User: How does a small helical protein grip a surface that mixes exposed hydrophobic side chains with amides and charges? The target is a DNA-binding response regulator from Bacillales.

Target: MIRIMIVEDEEVIRKGILDLISRGAPDFRVVKEAHHGREALEYLNHNVVDAIITDIRMREMDGLQMVEKLRSQYETLPVIIVSGYGDFGYAQKALQQGVTDYLLKPVDRKAFMTSLNKIRLALHPGEEQTDAPSAGNTTETGTPNDSEGRRLIHKLKAYIQAHPGEDLRLQTLSERVHLNSSYLSQLFKQTEGINLSDYIAEMRIREACRLLRTTGLKIYDVARLSGYQSPKHFMLVFKQHTGLTPSSYRDHEFS

Starting binder: SDDDLSDEEKERRKRERIKMLREASKIILKTLIKFGRKGRYSLELSIDMAEKIFAPMYMYVFRYGGPEEEKLLDELLDRVIEELKKFFSQ

Backbone model:
Amino acid sequence: MIRIMIVEDEEVIRKGILDLISRGAPDFRVVKEAHHGREALEYLNHNVVDAIITDIRMREMDGLQMVEKLRSQYETLPVIIVSGYGDFGYAQKALQQGVTDYLLKPVDRKAFMTSLNKIRLALHPGEEQTDAPSAGNTTETGTPNDSEGRRLIHKLKAYIQAHPGEDLRLQTLSERVHLNSSYLSQLFKQTEGINLSDYIAEMRIREACRLLRTTGLKIYDVARLSGYQSPKHFMLVFKQHTGLTPSSYRDHEFS
Amino acid sequence: SDDDLSDEEKERRKRERIKMLREASKIILKTLIKFGRKGRYSLELSIDMAEKIFAPMYMYVFRYGGPEEEKLLDELLDRVIEELKKFFSQ
């Protein structure tokens, strides 16, 4: 039984991580849900965990500050960082602290299960994982058809995240990467486990959320800047992804 | 903002970005070899981490740079992976 502490201040994300663990990783047990790094370090003063899953950006003490502090006592304790696309400096600092994995939000199920398997291997090197009851894939650890295909897909993901409001139609993207459109779609699904169109929608909704939090722009303008020509379509997709209307989301974030 | 800059200032900023990307790549490789020596990372995990840490660099280049910086990142990542393979084959 692998004891995990989760350090995440956003309830929806924290509950999502708990659900993924409870359904897909019965050999893991969440023993603490901390809301910021200080709470996590206080818990570790009196308790033992086998691994930590932490966000970077949190109130009180961020996840990198927490990891820096704990590394003096726990040089090899497995740590998974879950991050929104941020400054490259955060990714570099995480690597320098010897983290087990670095995951970008939104975290899909396949990537998360692969990361949990890295924790298993770090704690039990040389042991094959027993056949645990699986709610799904005990991950295929990135078995791309070739390494160049995998790198191309990862580079494409970075492009989409940098340009969520641009023309991201399959034909446009396939021309950018010099692949047949059908092949690109299949390669993305094989590599990421989700459809390219679903990834694009998620990145666009994430940009919309950012604009709603950081600006006073009208909903129509948020939709347009997020890459949606139809405000009605934007409203439907936004609610599908967040559970809220854009107006409710903005009010929830400010109140 | 960048549209208001002289051609000389734009070129100077480009050279600074290129220098930063090269230096970051060296730090990434050094760190991965360090953890490889400690037995913390296998070759497979080191390559996976390199690709994950390079993703924010690509995002930076797509936002602020151009085709030359993109080509540079491709070459730097190839070099990092090549050096990791050499390290782990010894």

Expert: It has to cover the greasy parts while leaving polar groups with partners or water. All structures and outcomes here are computed, not measured. Each round makes substitutions in the parent, the best binder so far.

User: Imagine proline 56 to leucine and methionine 59 to alanine, in helix 2. How does affinity compare?

Expert: Pro56 rests on target Phe88, and Met59 on Tyr85, Gln161 and Ala162. Predicted affinity is higher, making this the parent. Leu56 additionally reaches target Tyr102 and Leu104, while Ala59 meets Ala158. Leucine probably fills the hydrophobic patch better and suits a helix, though either change could contribute.

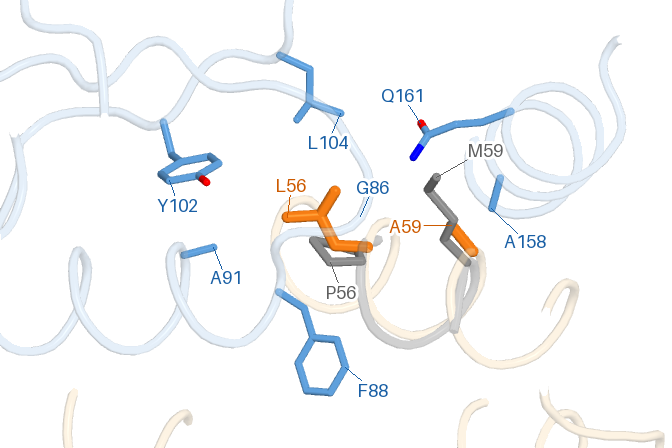
Proline 56 to leucine and methionine 59 to alanine near target Phe88, Tyr102 and Ala158, with old side chains gray, new ones orange and target residues blue. In every panel, a dashed line is a polar contact in that particular model; the text goes by what most predictions agree on, which may be fewer bonds.

User: Consider phenylalanine 62 and arginine 63, both to glutamate. What happens to binding?

Expert: From helix 2, Phe62 lies against target Lys155, Ala158 and Tyr159, and Arg63 hydrogen-bonds to Gln161's backbone. Predicted binding drops. The binder shifts, with Glu62 pairing with target Arg204 and Glu63 touching Leu170, apparently poor compensation for the original contacts.

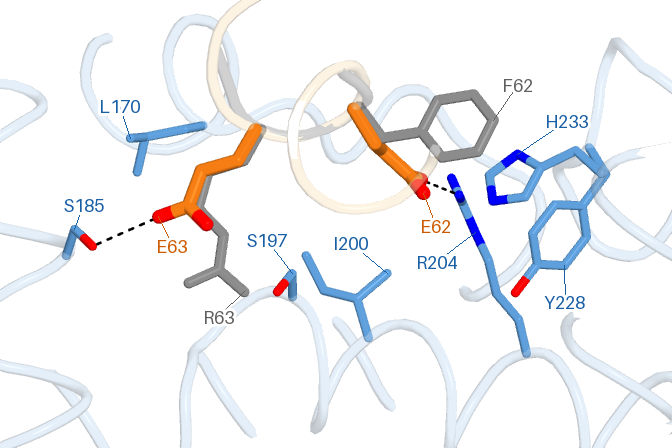
Glutamate substitutions at 62 and 63 near target Arg204 and Leu170, with the old binder overlaid on the new pose.

User: How does isoleucine 27 to valine, lysine 52 to arginine and leucine 56 to glutamate compare?

Expert: Ile27, in helix 1, touches target Gln92 and Gln96. In helix 2, Lys52 pairs with Asp101 and Leu56 covers the Phe88 patch. The prediction falls far short of the parent. Arg52 keeps the salt bridge, Val27 loses Gln96, and Glu56 sits against Phe88 and Ala91. A charge among hydrophobic groups is the likeliest cost.

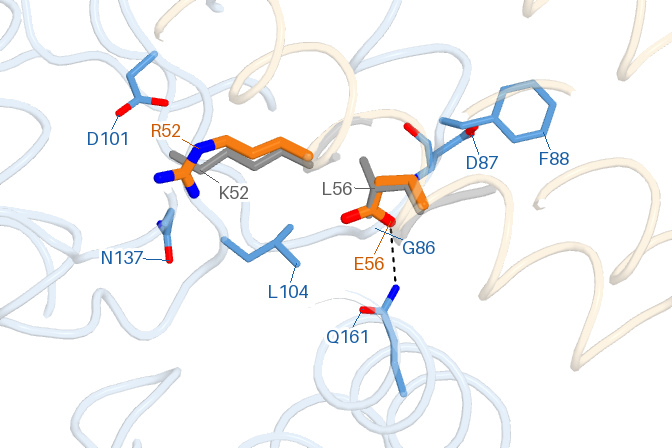
Leucine 56 to glutamate and lysine 52 to arginine near target Phe88 and Asp101.

User: Could leucine 32 to valine, aspartate 74 to glycine and leucine 77 to phenylalanine weaken the interaction?

Expert: Leu32, in helix 1, contacts target Leu95. In helix 3, Asp74 pairs with Lys155 and Leu77 grazes Arg151. Predicted binding stays similar, and the parent stands. Val32 still reaches Leu95, while Gly74 and Phe77 only skim the target. The lost salt bridge seems dispensable, perhaps because binder Glu70 also pairs with Lys155.

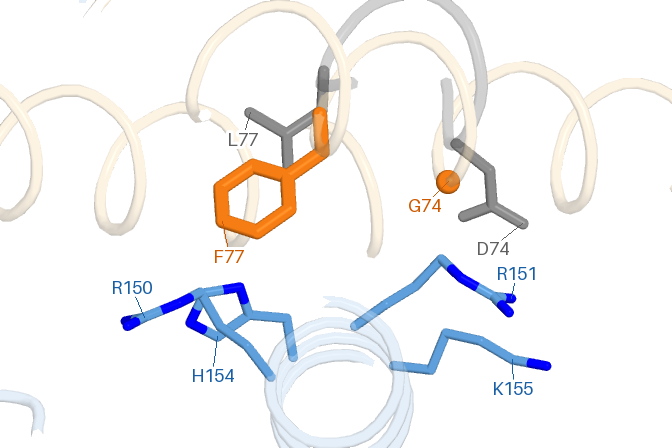
Leucine 77 to phenylalanine and aspartate 74 to glycine near target Arg151, His154 and Lys155.

User: Is binding preserved with lysine 52 to alanine, isoleucine 53 to tryptophan and phenylalanine 62 to lysine?

Expert: These helix 2 residues meet target Asp101, the Ala91 and Leu95 surface, and the Tyr159 region, respectively. Predicted binding is greatly reduced. No reliable arrangement emerges, so contacts cannot explain it. A lost salt bridge, a crowding tryptophan and a lysine beside target Lys155 are all plausible causes.

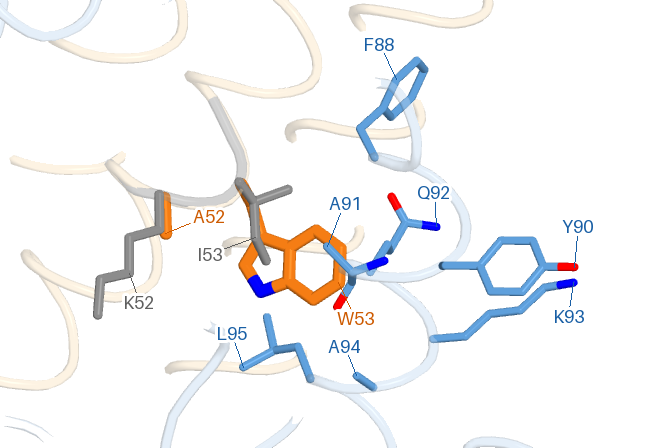
Isoleucine 53 to tryptophan and lysine 52 to alanine, overlaid on the earlier pose near target Ala91 and Leu95.

User: Imagine glutamate 44 to phenylalanine with phenylalanine 62 to glutamine. Where does affinity land?

Expert: Glu44, in helix 2, brushes target Ala135, and Phe62 occupies its Tyr159 site. Predicted affinity is comparable, so the parent stays. The binder repositions: Phe44 finds no lasting partner, Gln62 meets target His233, and binder Tyr41 gains Leu121 and Ala122. New contacts may offset the lost ones.

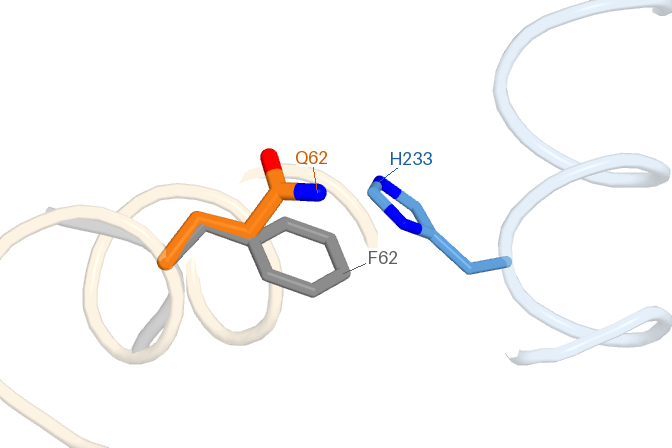
Phenylalanine 62 to glutamine near target His233, with the old binder overlaid on the new pose.

User: Consider alanine 55 to glutamate and valine 80 to isoleucine. Does binding rise, fall or hold?

Expert: Ala55, in helix 2, hardly reaches target His154 and Ala158. Val80, in helix 3, has no consistent partner. Predicted binding rises, and both carry forward. Glu55 hydrogen-bonds to target His154 and Gln161 and forms a salt bridge with Lys157. Ile80 stays off the interface, so the glutamate's fit to this basic, polar patch probably explains the gain.

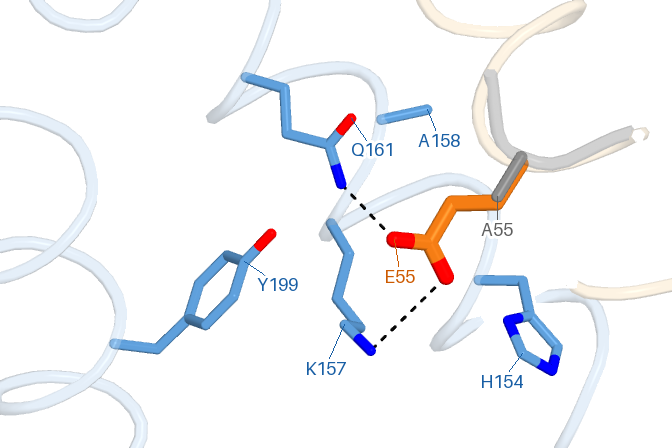
Alanine 55 to glutamate near target His154, Lys157 and Gln161.

User: How does leucine 56 to asparagine with arginine 63 to lysine fare?

Expert: Leu56 now contacts target Gly86 and Phe88, while Arg63 holds Gln161's backbone. The variant is predicted to trail the parent. Asn56 retains only Phe88, and Lys63 loses the hydrogen bond. Both may matter, but a polar residue again seems ill suited to position 56.

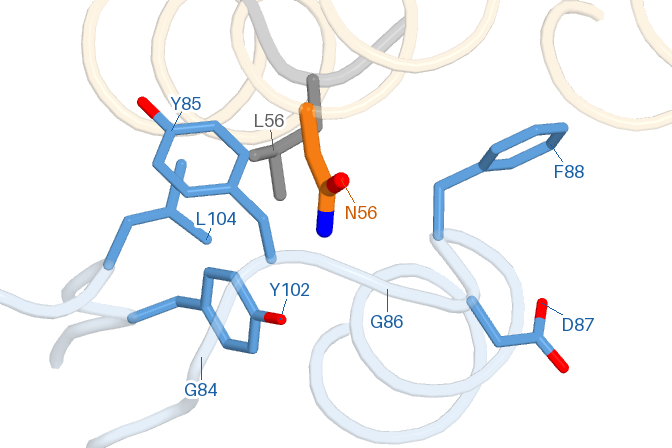
Leucine 56 to asparagine near target Gly86 and Phe88.

User: Could methionine 20 to leucine, alanine 24 to serine and leucine 45 to methionine weaken binding?

Expert: In helix 1, Met20 contacts target Phe88, and Ala24 grazes Phe88 and Gln92. Leu45, in helix 2, skims Thr100 and Lys118. Binding is predicted to strengthen, giving a new parent. Leu20 keeps Phe88, Ser24 hydrogen-bonds to Gln92, and Met45 settles against Lys118. The added hydrogen bond and closer packing may share the credit.

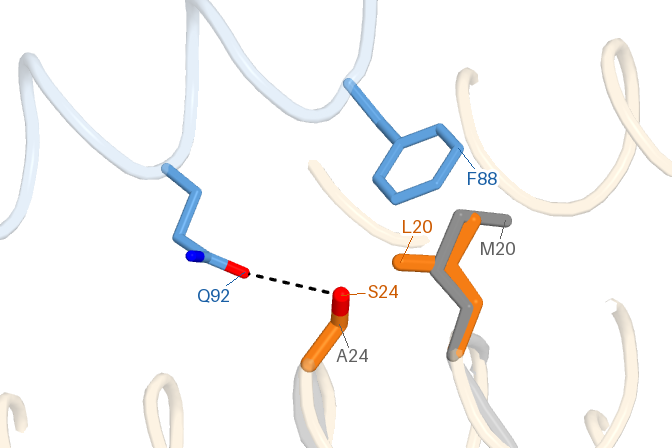
Alanine 24 to serine and methionine 20 to leucine near target Gln92 and Phe88.

User: Does binding survive threonine 31 to serine and alanine 59 to aspartate?

Expert: Thr31, in helix 1, touches target Leu95 and Gln96, and Ala59 touches Ala158. Predicted binding is reduced. Ser31 gives up Gln96, and Asp59 faces Ala158 without a salt bridge. Lost packing or an unpaired charge could be responsible.

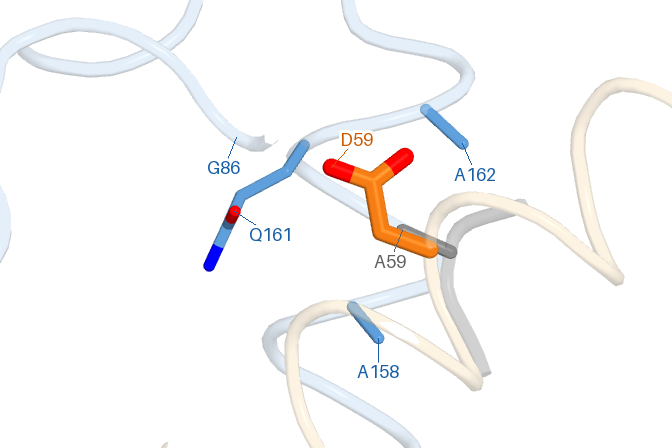
Alanine 59 to aspartate near target Ala158, Gln161 and Ala162.

User: Imagine phenylalanine 35 to tyrosine, tyrosine 60 to methionine and leucine 77 to valine. How does affinity compare?

Expert: Phe35, in helix 1, lies on target Gln96 and Gly98, Tyr60 in helix 2 on Phe88, and Leu77 on Arg151. Predicted affinity is lower. Tyr35 adds hydrogen bonds to the target backbone, and Met60 and Val77 keep their partners. However, binder Ile28 and Met45 lose contacts, so looser packing may outweigh the new bonds.

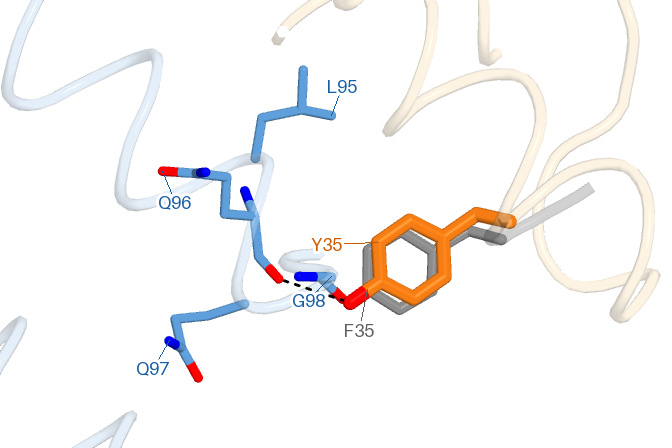
Phenylalanine 35 to tyrosine near target Gln96 and Gly98.

User: Consider tyrosine 58 to phenylalanine and phenylalanine 62 to glutamate. What is the effect?

Expert: Both helix 2 rings lean on target Lys155, with Phe62 also covering Ala158 and Tyr159. Predicted binding falls sharply. The binder moves, both new residues merely brush target Tyr220, and helix 1 loses contacts. The Phe62 ring probably helps fix the original orientation.

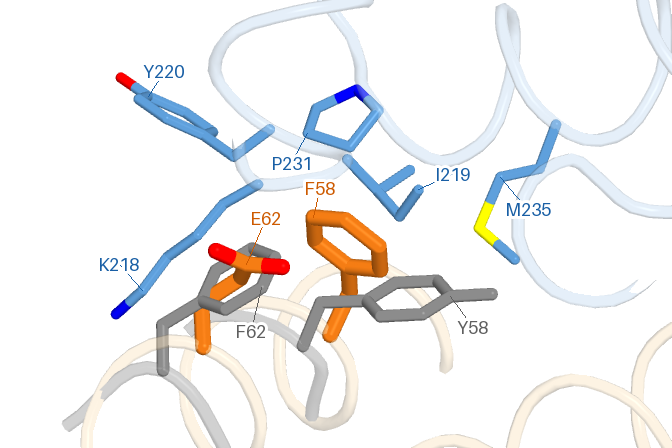
Phenylalanine 62 to glutamate and tyrosine 58 to phenylalanine near target Tyr220, with the old binder overlaid on the new pose.

User: How does arginine 40 to aspartate with glutamate 51 to arginine measure up?

Expert: Arg40, in a loop, hydrogen-bonds to the backbone of target Glu75 and Gly98. Glu51, in helix 2, pairs with Arg150. The prediction is weaker than the parent's. Asp40 disengages, and Arg51 puts a positive charge beside target Arg150. Both reversals remove a favorable interaction, so either may be costly.

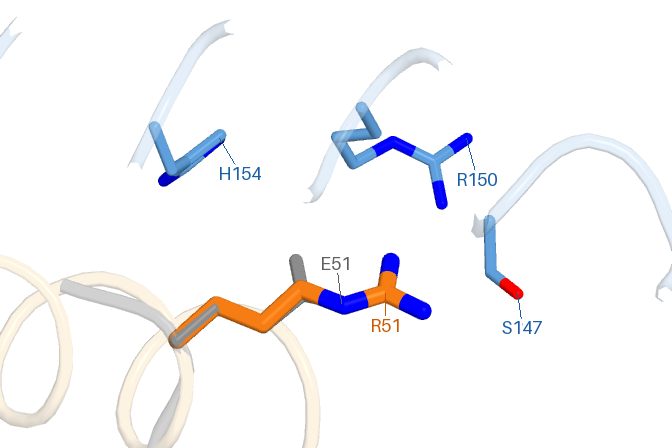
Glutamate 51 to arginine near target Arg150 and His154.

User: Could phenylalanine 35 to tyrosine with leucine 77 to aspartate weaken binding?

Expert: Phe35 rests on target Gln96 and Gly98, and Leu77 on Arg151. Yes, predicted binding weakens. Tyr35 again bonds to the backbone, but the binder shifts, Asp77 pairs with target Lys232, and binder Glu51 loses Arg150. Tyrosine appears in both weaker variants, but never alone, so its role is uncertain.

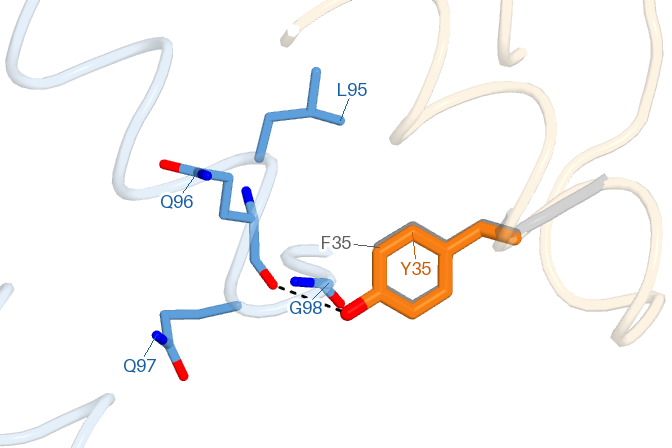
Phenylalanine 35 to tyrosine near target Gln96 and Gly98, with the old binder overlaid on the new pose.

User: Is binding preserved with isoleucine 27 to aspartate, alanine 50 to leucine and glutamate 55 to isoleucine?

Expert: Ile27 touches target Gln92 and Gln96, Ala50 in helix 2 has no regular partner, and Glu55 engages His154, Lys157 and Gln161. Predicted binding is essentially preserved, and the parent remains. Asp27 hydrogen-bonds to both glutamines, Leu50 stays uninvolved, and Ile55 lies against His154, Lys157 and Ala158. Polar bonding and packing appear to trade places.

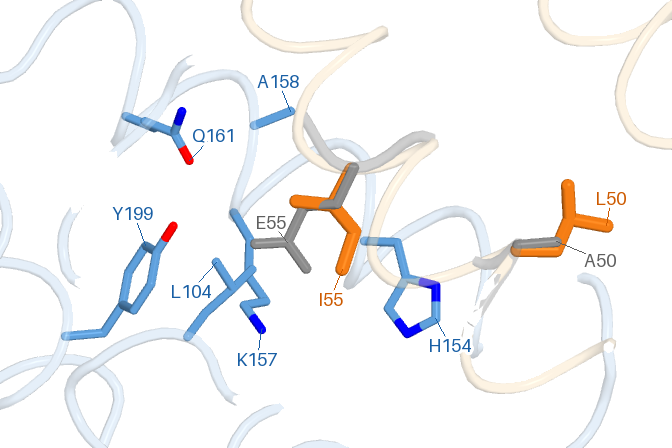
Glutamate 55 to isoleucine and alanine 50 to leucine, with target His154, Lys157 and Ala158.

User: Which design is best overall, and what does this target want?

Expert: The round nine design is predicted to bind far better than the start. It carries Leu20, Ser24, Met45, Glu55, Leu56, Ala59 and Ile80: SDDDLSDEEKERRKRERIKLLRESSKIILKTLIKFGRKGRYSLEMSIDMAEKIFELMYAYVFRYGGPEEEKLLDELLDRIIEELKKFFSQ

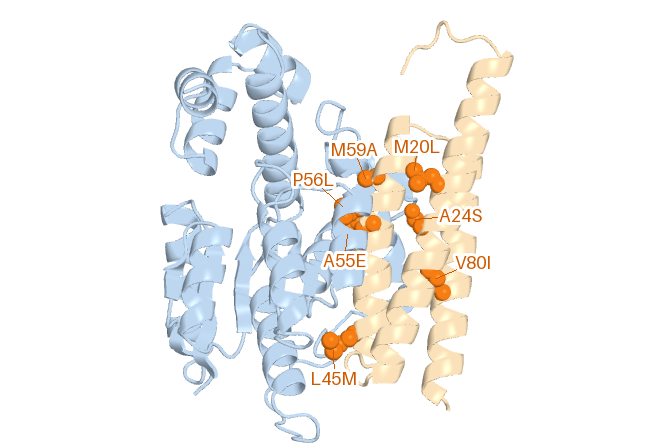
The final complex, with the target pale blue, the binder pale orange and substituted side chains as orange spheres.

The predictions favor hydrophobic cover for target Phe88, from binder Leu20, Leu56, Met57 and Tyr60, and for target Leu95, from Ile28, Leu32, Tyr41, Met49 and Ile53. Phenylalanine at 62 holds the Tyr159 region, with a small alanine at 59 nearby.

Around these patches, they favor matched polar partners: Ser24 for target Gln92, Arg40 for the backbone near Gly98, Glu51 for Arg150, and Lys52 for Asp101. Position 55 seems to need enough length to reach target His154 and Lys157, through glutamate or possibly isoleucine.

They disfavor polar residues at 56, charges at 59 or 62, and charge reversals at 40 and 51, and give no support to tyrosine at 35. Because the substitutions always come in groups, each single-position preference remains an inference.